# Changes to a minibinder against an IS200-like transposase

The target was a transposase IS200-like domain-containing protein from Bacillota, possibly a single domain of it.

Target sequence: MILPKGVTGYYYAEHDMPPTIDGKQFKQHCFSIMGRNNGQVFGSLEQQIAVNFFNAEVKVFNKHMHILLNVHYPFLAFASFVDFENIDFIDEPELMKQFSPFYKVLGREELIDPLIIKEGTGKIILENDNELNSAELNQIAYWKPKSVGEVIYNFWD

Starting minibinder, 89 residues: MSLEEAFLDALEDLFEELKEVAKKLQDPEEREEVLAGRRQYQEHIKAKIPNKYKSGKYEGLSEDEVQEVERKTIKAVKEIMEEAIKKAQ

Predicted structure:
């Protein structure tokens, strides 16, 4: 995929400011889809500090997992584990079908794709297809994320 | 000095600030103010740790190791902030 401008939530110039997704609608979709699958949604879904994504903790198909939505782009992913150091991305084919009408659902293989970073004179160059602004590239240089998924769902804020 | 020792020292230096931040996060109005300024607070932490390096307190650490201390310290602060919010709810 092409990493779009502002996906990380960082910008210097006002014209680089990313859009914002409606968290209420995400909450409604999570409750509706969990209801269809006899699943449960835990927590409030309203407060996530220091991240650029919504995180719905759910129990469905007899397992606990997370539904992640980037706050700036409609990029949705599933994870078995989320903390401040790691996200373990997974594929959930049945839920992918049900969320796909509303969001671009990203697969595990795409999300674990490694970042290809070259350090030039004074700046990093990200060789992965991207439209990232200079503020976002500076954050990548600092946090050294390992994969595309760690850029889309980050703890940098 | 080891990475672990430098990390614990950085947290010790931030202790009083973190107590005030944690208290503010328990009040809904003050919480919003703290979260609005979180990037500026993160920059404050980043600046504080390099200043210690210049003073010689982190003697024996490479620039990469100092940066790793910064990353670890910031992550620990975010965990403390998250815990403070959860306890208020």
């Amino acid at each position: 995929m092409i990493l779009p401008k502002g996906v990380t939530g960082y910008y210097y110039a006002e014209h680089d400011m990313p859009p914002t997704i409606d968290g209420k609608q995400f909450k409604q979709h999570c409750f509706s889809i969990m209801g269809r699958n006899n699943g449960q949604v835990f927590g409030s879904l309203e407060q996530q500090i220091a991240v650029n994504f919504f995180n719905a903790e759910v129990k469905v198909f007899n397992k606990h997992m997370h539904i992640l939505l980037n706050v700036h782009y409609p990029f949705l992913a599933f994870a078995s584990f989320v903390d401040f150091e790691n996200i373990d991305f997974i594929d959930e084919p049945e839920l992918m079908k049900q969320f796909s009408p509303f969001y671009k659902v990203l697969g595990r293989e795409e999300l674990i794709d490694p970042l290809i970073i070259k350090e030039g004179t004074g700046k990093i160059i990200l060789e992965n297809d991207n439209e990232l602004n200079s503020a976002e590239l500076n954050q990548i240089a600092y946090w050294k994320p390992k994969s595309v998924g760690e850029v889309i769902y980050n703890f940098w804020d | 000095m080891s990475l672990e020792e430098a990390f614990l020292d950085a947290l010790e230096d931030l202790f009083e600030e973190l107590k005030e931040v944690a208290k503010k996060l328990q009040d809904p109005e003050e919480r919003e103010e703290v979260l609005a300024g979180r990037r500026q607070y993160q920059e404050h932490i980043k600046a504080k740790i390099p200043n210690k390096y210049k003073s010689g307190k982190y003697e024996g650490l490479s620039e990469d190791e100092v940066q790793e201390v910064e990353r670890k310290t910031i992550k620990a602060v975010k965990e403390i902030m998250e815990e403070a919010i959860k306890k208020a709810q």

The site combined a target helix bearing Tyr142 and Trp143 with several loops. These offered hydrophobic side chains (Ile49, Phe84), acidic ones (Glu85, Asp157) and accessible backbone. The binder faced them with helices 2 and 3.

All structures were computed, and each effect came from comparing modelled interfaces rather than from measurement. Each variant was made from, and compared with, the best design so far, called the parent.

## 1. Q42N

The predicted effect of Q42N, in helix 2, was positive. Both Gln42 and Asn42 hydrogen-bonded to the backbone of target Trp156. Asparagine carries the same amide on a shorter side chain, so it may have made that bond with less loss of flexibility. This variant became the parent.

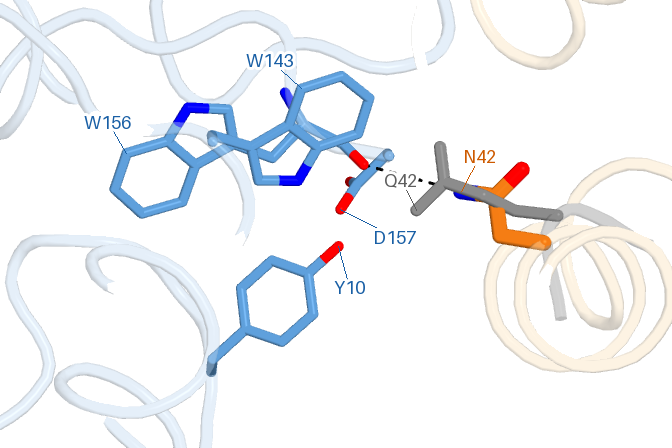
Q42N beside target Tyr10, Trp143, Trp156 and Asp157, with the old side chain gray, the new one orange and target residues blue. The close-ups each come from a single predicted structure, whose polar contacts are dashed; the text follows the consensus of the predictions, so the two can differ.

## 2. Q67G and E70K

Together, Q67G and E70K in helix 3 were predicted to destabilize the complex greatly. In the parent, Gln67 and Glu70 lay against target Tyr142, and Glu70 also hydrogen-bonded to it. The variant could not be placed reliably on the target. Glycine's weak preference for helices or the charge reversal could have been responsible, and neither change was kept.

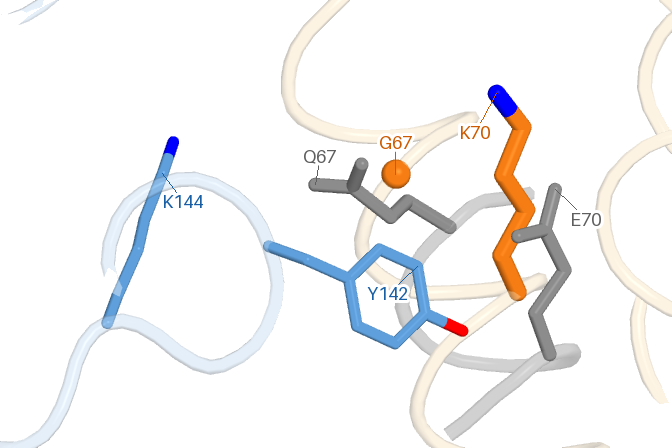
Q67G and E70K near target Tyr142 and Lys144.

## 3. K46L and Q67W

Pairing K46L in helix 2 with Q67W in helix 3 had a strongly negative predicted effect. Both original residues touched target Tyr142, but the new contacts were uncertain because no dependable binding mode emerged. A branched leucine or bulky tryptophan may have fitted around that ring less easily than the flexible polar side chains did. The parent was retained.

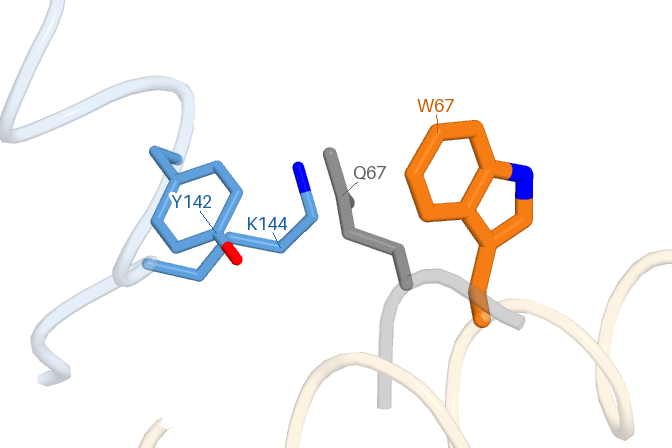
Q67W overlaid on the parent's pose, with target Tyr142 and Lys144.

## 4. E70P, R71E and K78F

The helix 3 changes E70P, R71E and K78F were predicted to diminish binding sharply. The parent's Glu70 and Arg71 hydrogen-bonded to target Tyr142, while its Lys78 bonded to the backbone of target Ala50 and Phe155.

The variant's position on the target was unresolved, and it was discarded. Any of the changes could have contributed: proline disrupts helices, glutamate reverses arginine's charge, and a phenylalanine side chain cannot donate hydrogen bonds.

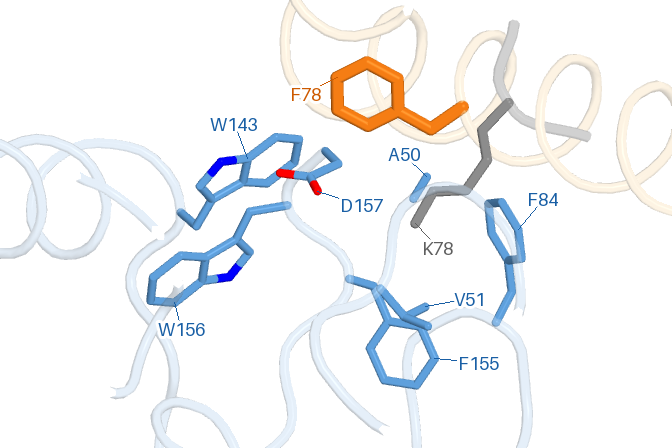
K78F overlaid on the parent's pose, among target residues including Ala50, Phe84 and Phe155.

## 5. K78R and I85K

For K78R with I85K, both in helix 3, the predicted effect was large and negative. Binder Lys78 had sat against target Ala50 and Phe84 while bonding to the backbone, and binder Ile85 had covered target Ile49. No trustworthy arrangement was found for the variant. Arginine's broader tip may have fitted poorly, or lysine may have brought an unwelcome charge to a hydrophobic contact. Both changes were dropped.

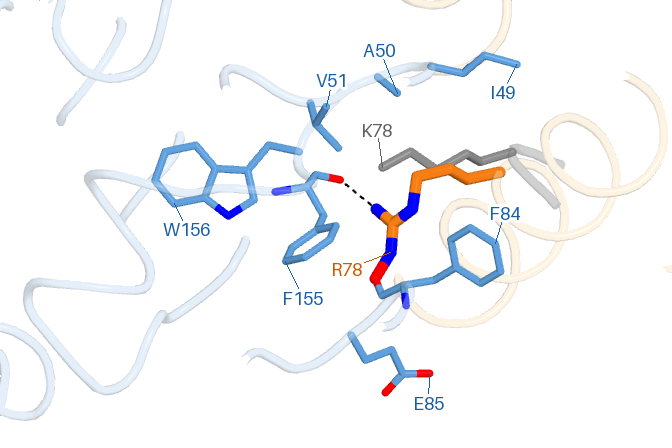
K78R among target residues including Ile49, Ala50, Phe84 and Phe155.

## 6. R39V, Q67W and M81L

Combining R39V in helix 2 with Q67W and M81L in helix 3 was predicted to destabilize the complex severely. Binder Arg39 had formed a salt bridge with target Asp157, hydrogen-bonded to the backbone of Gly9 and rested on Tyr10. Binder Gln67 had touched target Tyr142, whereas Met81 had only grazed target Ile49.

Valine lacks arginine's reach and charge, a plausible cause, but the binding mode was uncertain and no change was tested alone. The parent stayed.

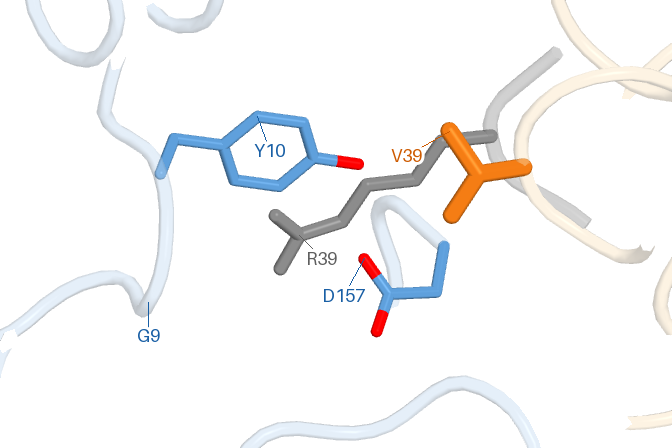
R39V overlaid on the parent's pose, with target Gly9, Tyr10 and Asp157.

## 7. L3V, A22V and E79R

L3V and A22V in helix 1, together with E79R in helix 3, were predicted to boost binding. Neither helix 1 position had lasting contact with the target, before or after. Arg79 lay against target Phe84, as Glu79 had, and added a salt bridge to target Glu85. Placing a positive charge near that acid was the most visible explanation, although the valines could have acted through the binder's fold. All three changes were carried forward.

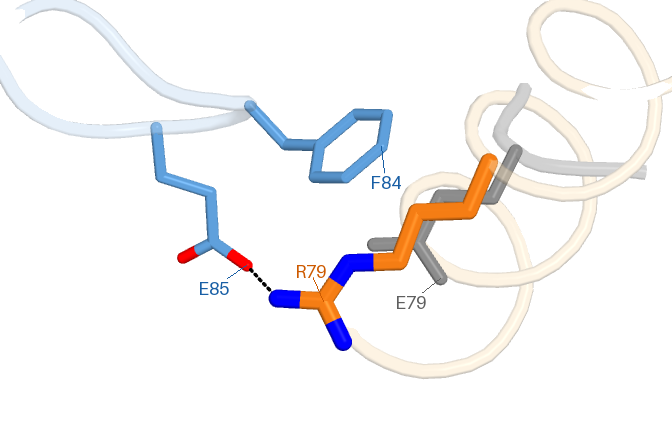
E79R beside target Phe84 and Glu85.

## 8. R71K

The predicted effect of R71K, in helix 3, was about neutral. Like Arg71, Lys71 lay across target Tyr142 and Trp143, hydrogen-bonded to the Tyr142 backbone and sat near the similarly charged target Lys144. Elsewhere, binder Asn42 and Lys78 picked up bonds to the target backbone, and Lys75 traded contact with target Trp143 for Phe84. Either long, basic side chain seemed to serve, and the parent kept Arg71.

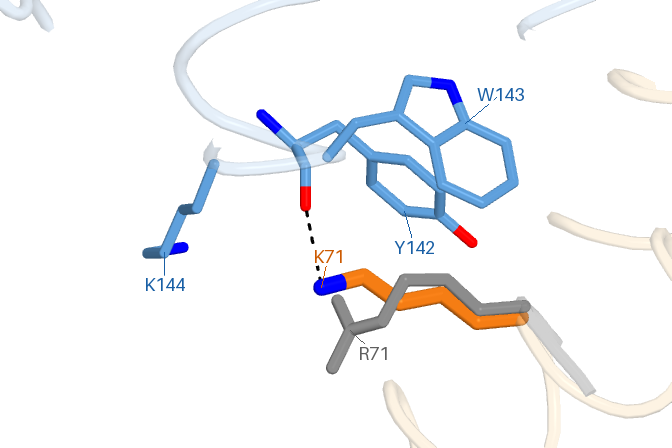
R71K beside target Tyr142, Trp143 and Lys144.

## 9. R71I, R79W and E82W

A variant with R71I, R79W and E82W, all in helix 3, was predicted to diminish binding. Ile71 still touched target Tyr142 and Trp143, Trp79 still met target Phe84, and Trp82 retained contact with target Ile49 and Phe84. However, the hydrogen bond from position 71 to the Tyr142 backbone and the salt bridge from position 79 to target Glu85 disappeared. Those losses may have outweighed any relief of repulsion near target Lys144. The variant was set aside.

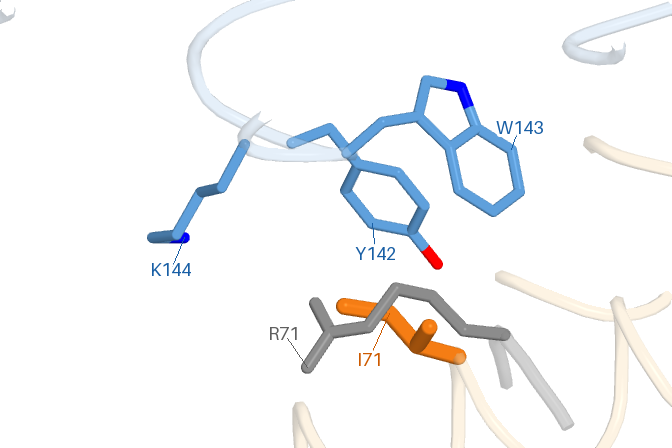
R71I beside target Tyr142, Trp143 and Lys144.

## 10. R71S

On its own, R71S had a strongly negative predicted effect. Ser71 still touched target Tyr142 and Trp143 and bonded to Tyr142 through its own backbone, but arginine's bond to the target backbone was gone. Since lysine had been tolerated, this position probably needed a side chain long enough to cover the rings and reach that backbone. Arg71 was retained.

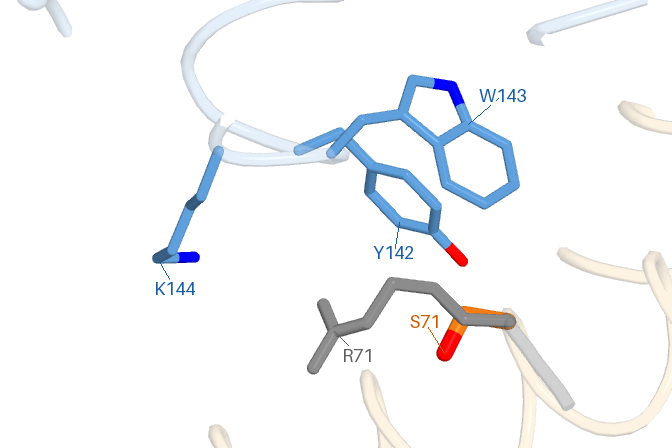
R71S beside target Tyr142, Trp143 and Lys144.

## 11. L35I, Q67D and K75R

With L35I in helix 2 and Q67D and K75R in helix 3, the predicted effect was negative. Ile35 preserved the contact with target Ile49. Arg75 kept lysine's contact with target Trp143 and salt bridge to Glu85, and also reached Phe84. The shorter Asp67, however, lost glutamine's contact with target Tyr142. That was a possible cause, though it was not isolated, and the parent remained unchanged.

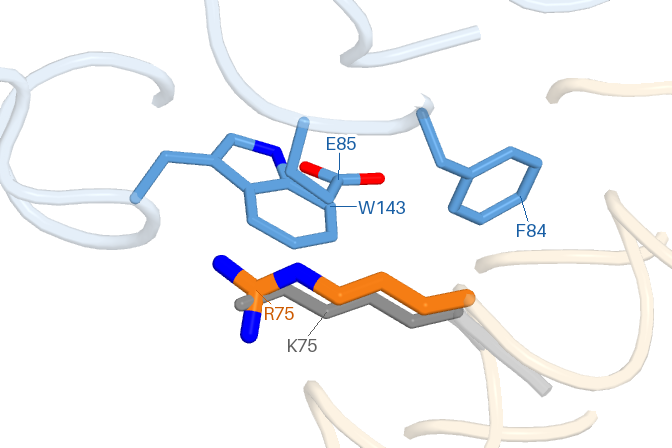
K75R beside target Phe84, Glu85 and Trp143.

## 12. R38I, K46R and I74M

R38I and K46R in helix 2, plus I74M in helix 3, were predicted to destabilize the complex greatly. Arg46 and Met74 maintained the contacts with target Tyr142 and Trp143, respectively, but Ile38 met target Ile49 where Arg38 had met Asp157.

Binder Arg39 also stopped resting against Asp157, and Lys75 lost its salt bridge to target Glu85. New contacts from binder Asn42 and Glu70 apparently did not compensate, and none of the changes was kept.

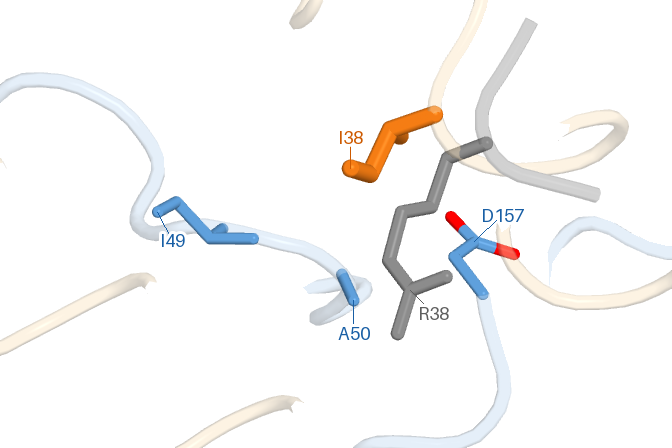
R38I near target Ile49, Ala50 and Asp157.

## 13. R38I

Made alone, R38I was predicted to diminish binding sharply. Binder Arg38 had lain against target Asp157, and with isoleucine there the binder had no reliable placement. This change was thus enough for a loss like that of variant 12. A long, positive side chain probably suited the acidic surroundings better than a short hydrophobic one, and Arg38 stayed.

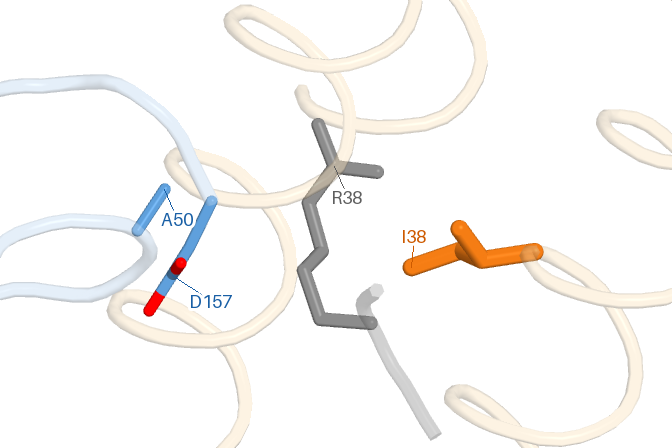
R38I overlaid on the parent's pose, with target Ala50 and Asp157.

## 14. L35E and E70M

The predicted effect of L35E in helix 2 with E70M in helix 3 was strongly negative. The parent's Leu35 touched target Ile49 and its Glu70 hydrogen-bonded to target Tyr142, while the variant's contacts could not be established. Putting a charge beside hydrophobic Ile49 may have been costly, but methionine's share was unknown. Neither change was adopted.

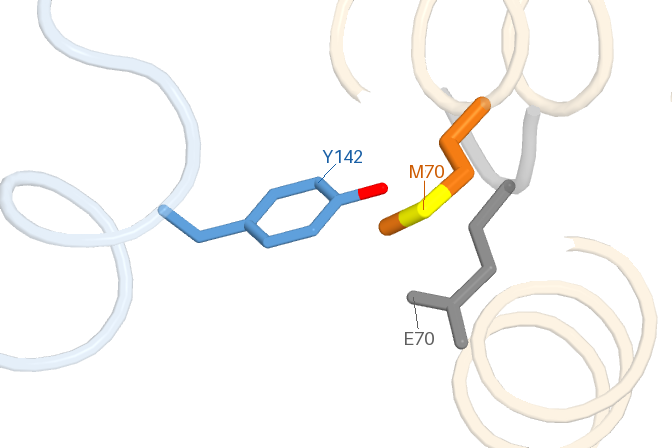
E70M beside target Tyr142.

## 15. E70G and E82L

E70G and E82L, both in helix 3, were predicted to stabilize the complex. Gly70 gave up glutamate's hydrogen bond and only brushed target Tyr142, but that tyrosine gained contact with binder Ile74 and a bond to the backbone of binder Arg71. Binder Asn42 also regained its bond to the backbone of target Trp156.

Leu82 met target Ile49 and Phe84, as Glu82 had, and probably matched their nonpolar surfaces better. Either change could have driven the gain, and both were carried forward.

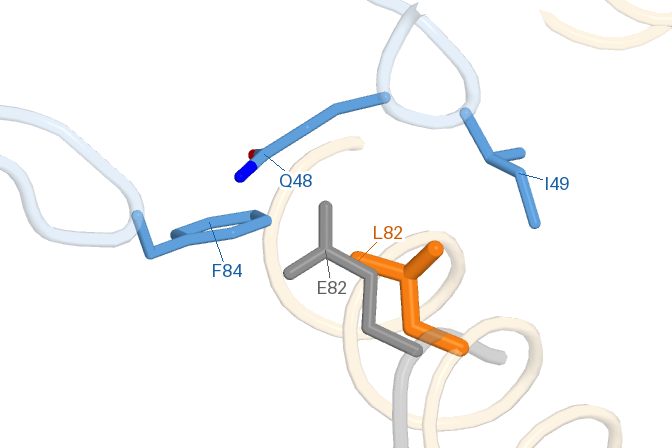
E82L beside target Gln48, Ile49 and Phe84.

## 16. L35Y, R39I and K78W

Introducing L35Y and R39I in helix 2 with K78W in helix 3 was predicted to diminish binding greatly. The parent's Leu35 only skimmed target Ile49, but its Arg39 bonded to target Gly9 and Asp157, and its Lys78 to target Ala50 and Phe155. The variant's modelled position was unreliable, perhaps because isoleucine and tryptophan could not reproduce those polar links. The parent was kept.

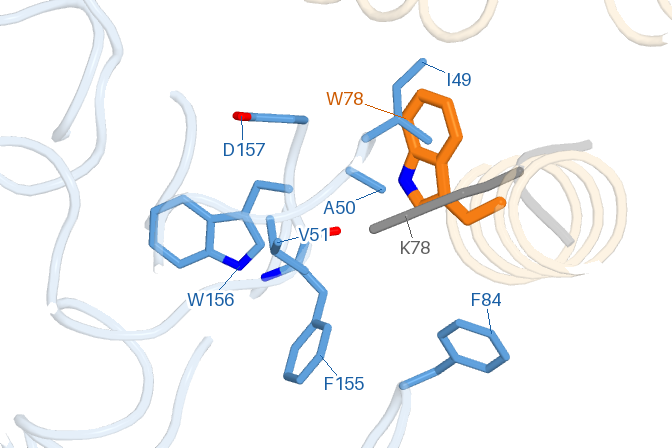
K78W among target residues including Ala50, Phe84, Phe155 and Trp156.

## The resulting design and what the predictions favored

Variant 15 was the best overall, carrying L3V, A22V, Q42N, E70G, E79R and E82L. Its interface was modelled with confidence, and the combined predicted effect relative to the start was strongly positive.

Final sequence: MSVEEAFLDALEDLFEELKEVVKKLQDPEEREEVLAGRRQYNEHIKAKIPNKYKSGKYEGLSEDEVQEVGRKTIKAVKRIMLEAIKKAQ

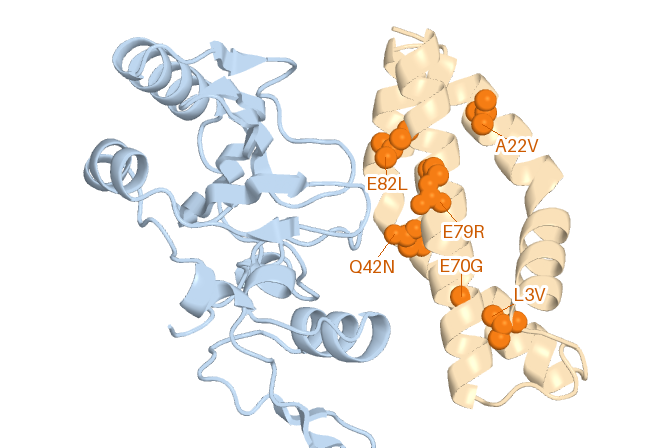
The whole final complex, with the target pale blue, the binder pale orange and side chains that differ from the start as orange spheres.

On binder helix 2, the predictions favored arginines at 38 and 39 facing target Asp157, a short amide at 42 for the backbone of target Trp156, and retention of Lys46 beside target Tyr142.

On helix 3, they favored arginine or lysine at 71, alongside Ile74, over target Tyr142 and Trp143. The best design used Lys78 to reach the backbone of target Ala50 and Phe155, and basic residues at 75 and 79 near target Phe84 and Glu85, although only Lys75 held a salt bridge there in the end. Its nonpolar Leu82 and Ile85 covered target Ile49, and it did not need glutamate at 70.

The clearest changes to avoid were isoleucine at 38 and serine at 71, each unfavorable alone. With less certainty, because the changes came in groups, the predictions also disfavored replacing Arg39, Gln67 or Lys78, or putting a charge at 35 or 85 next to target Ile49.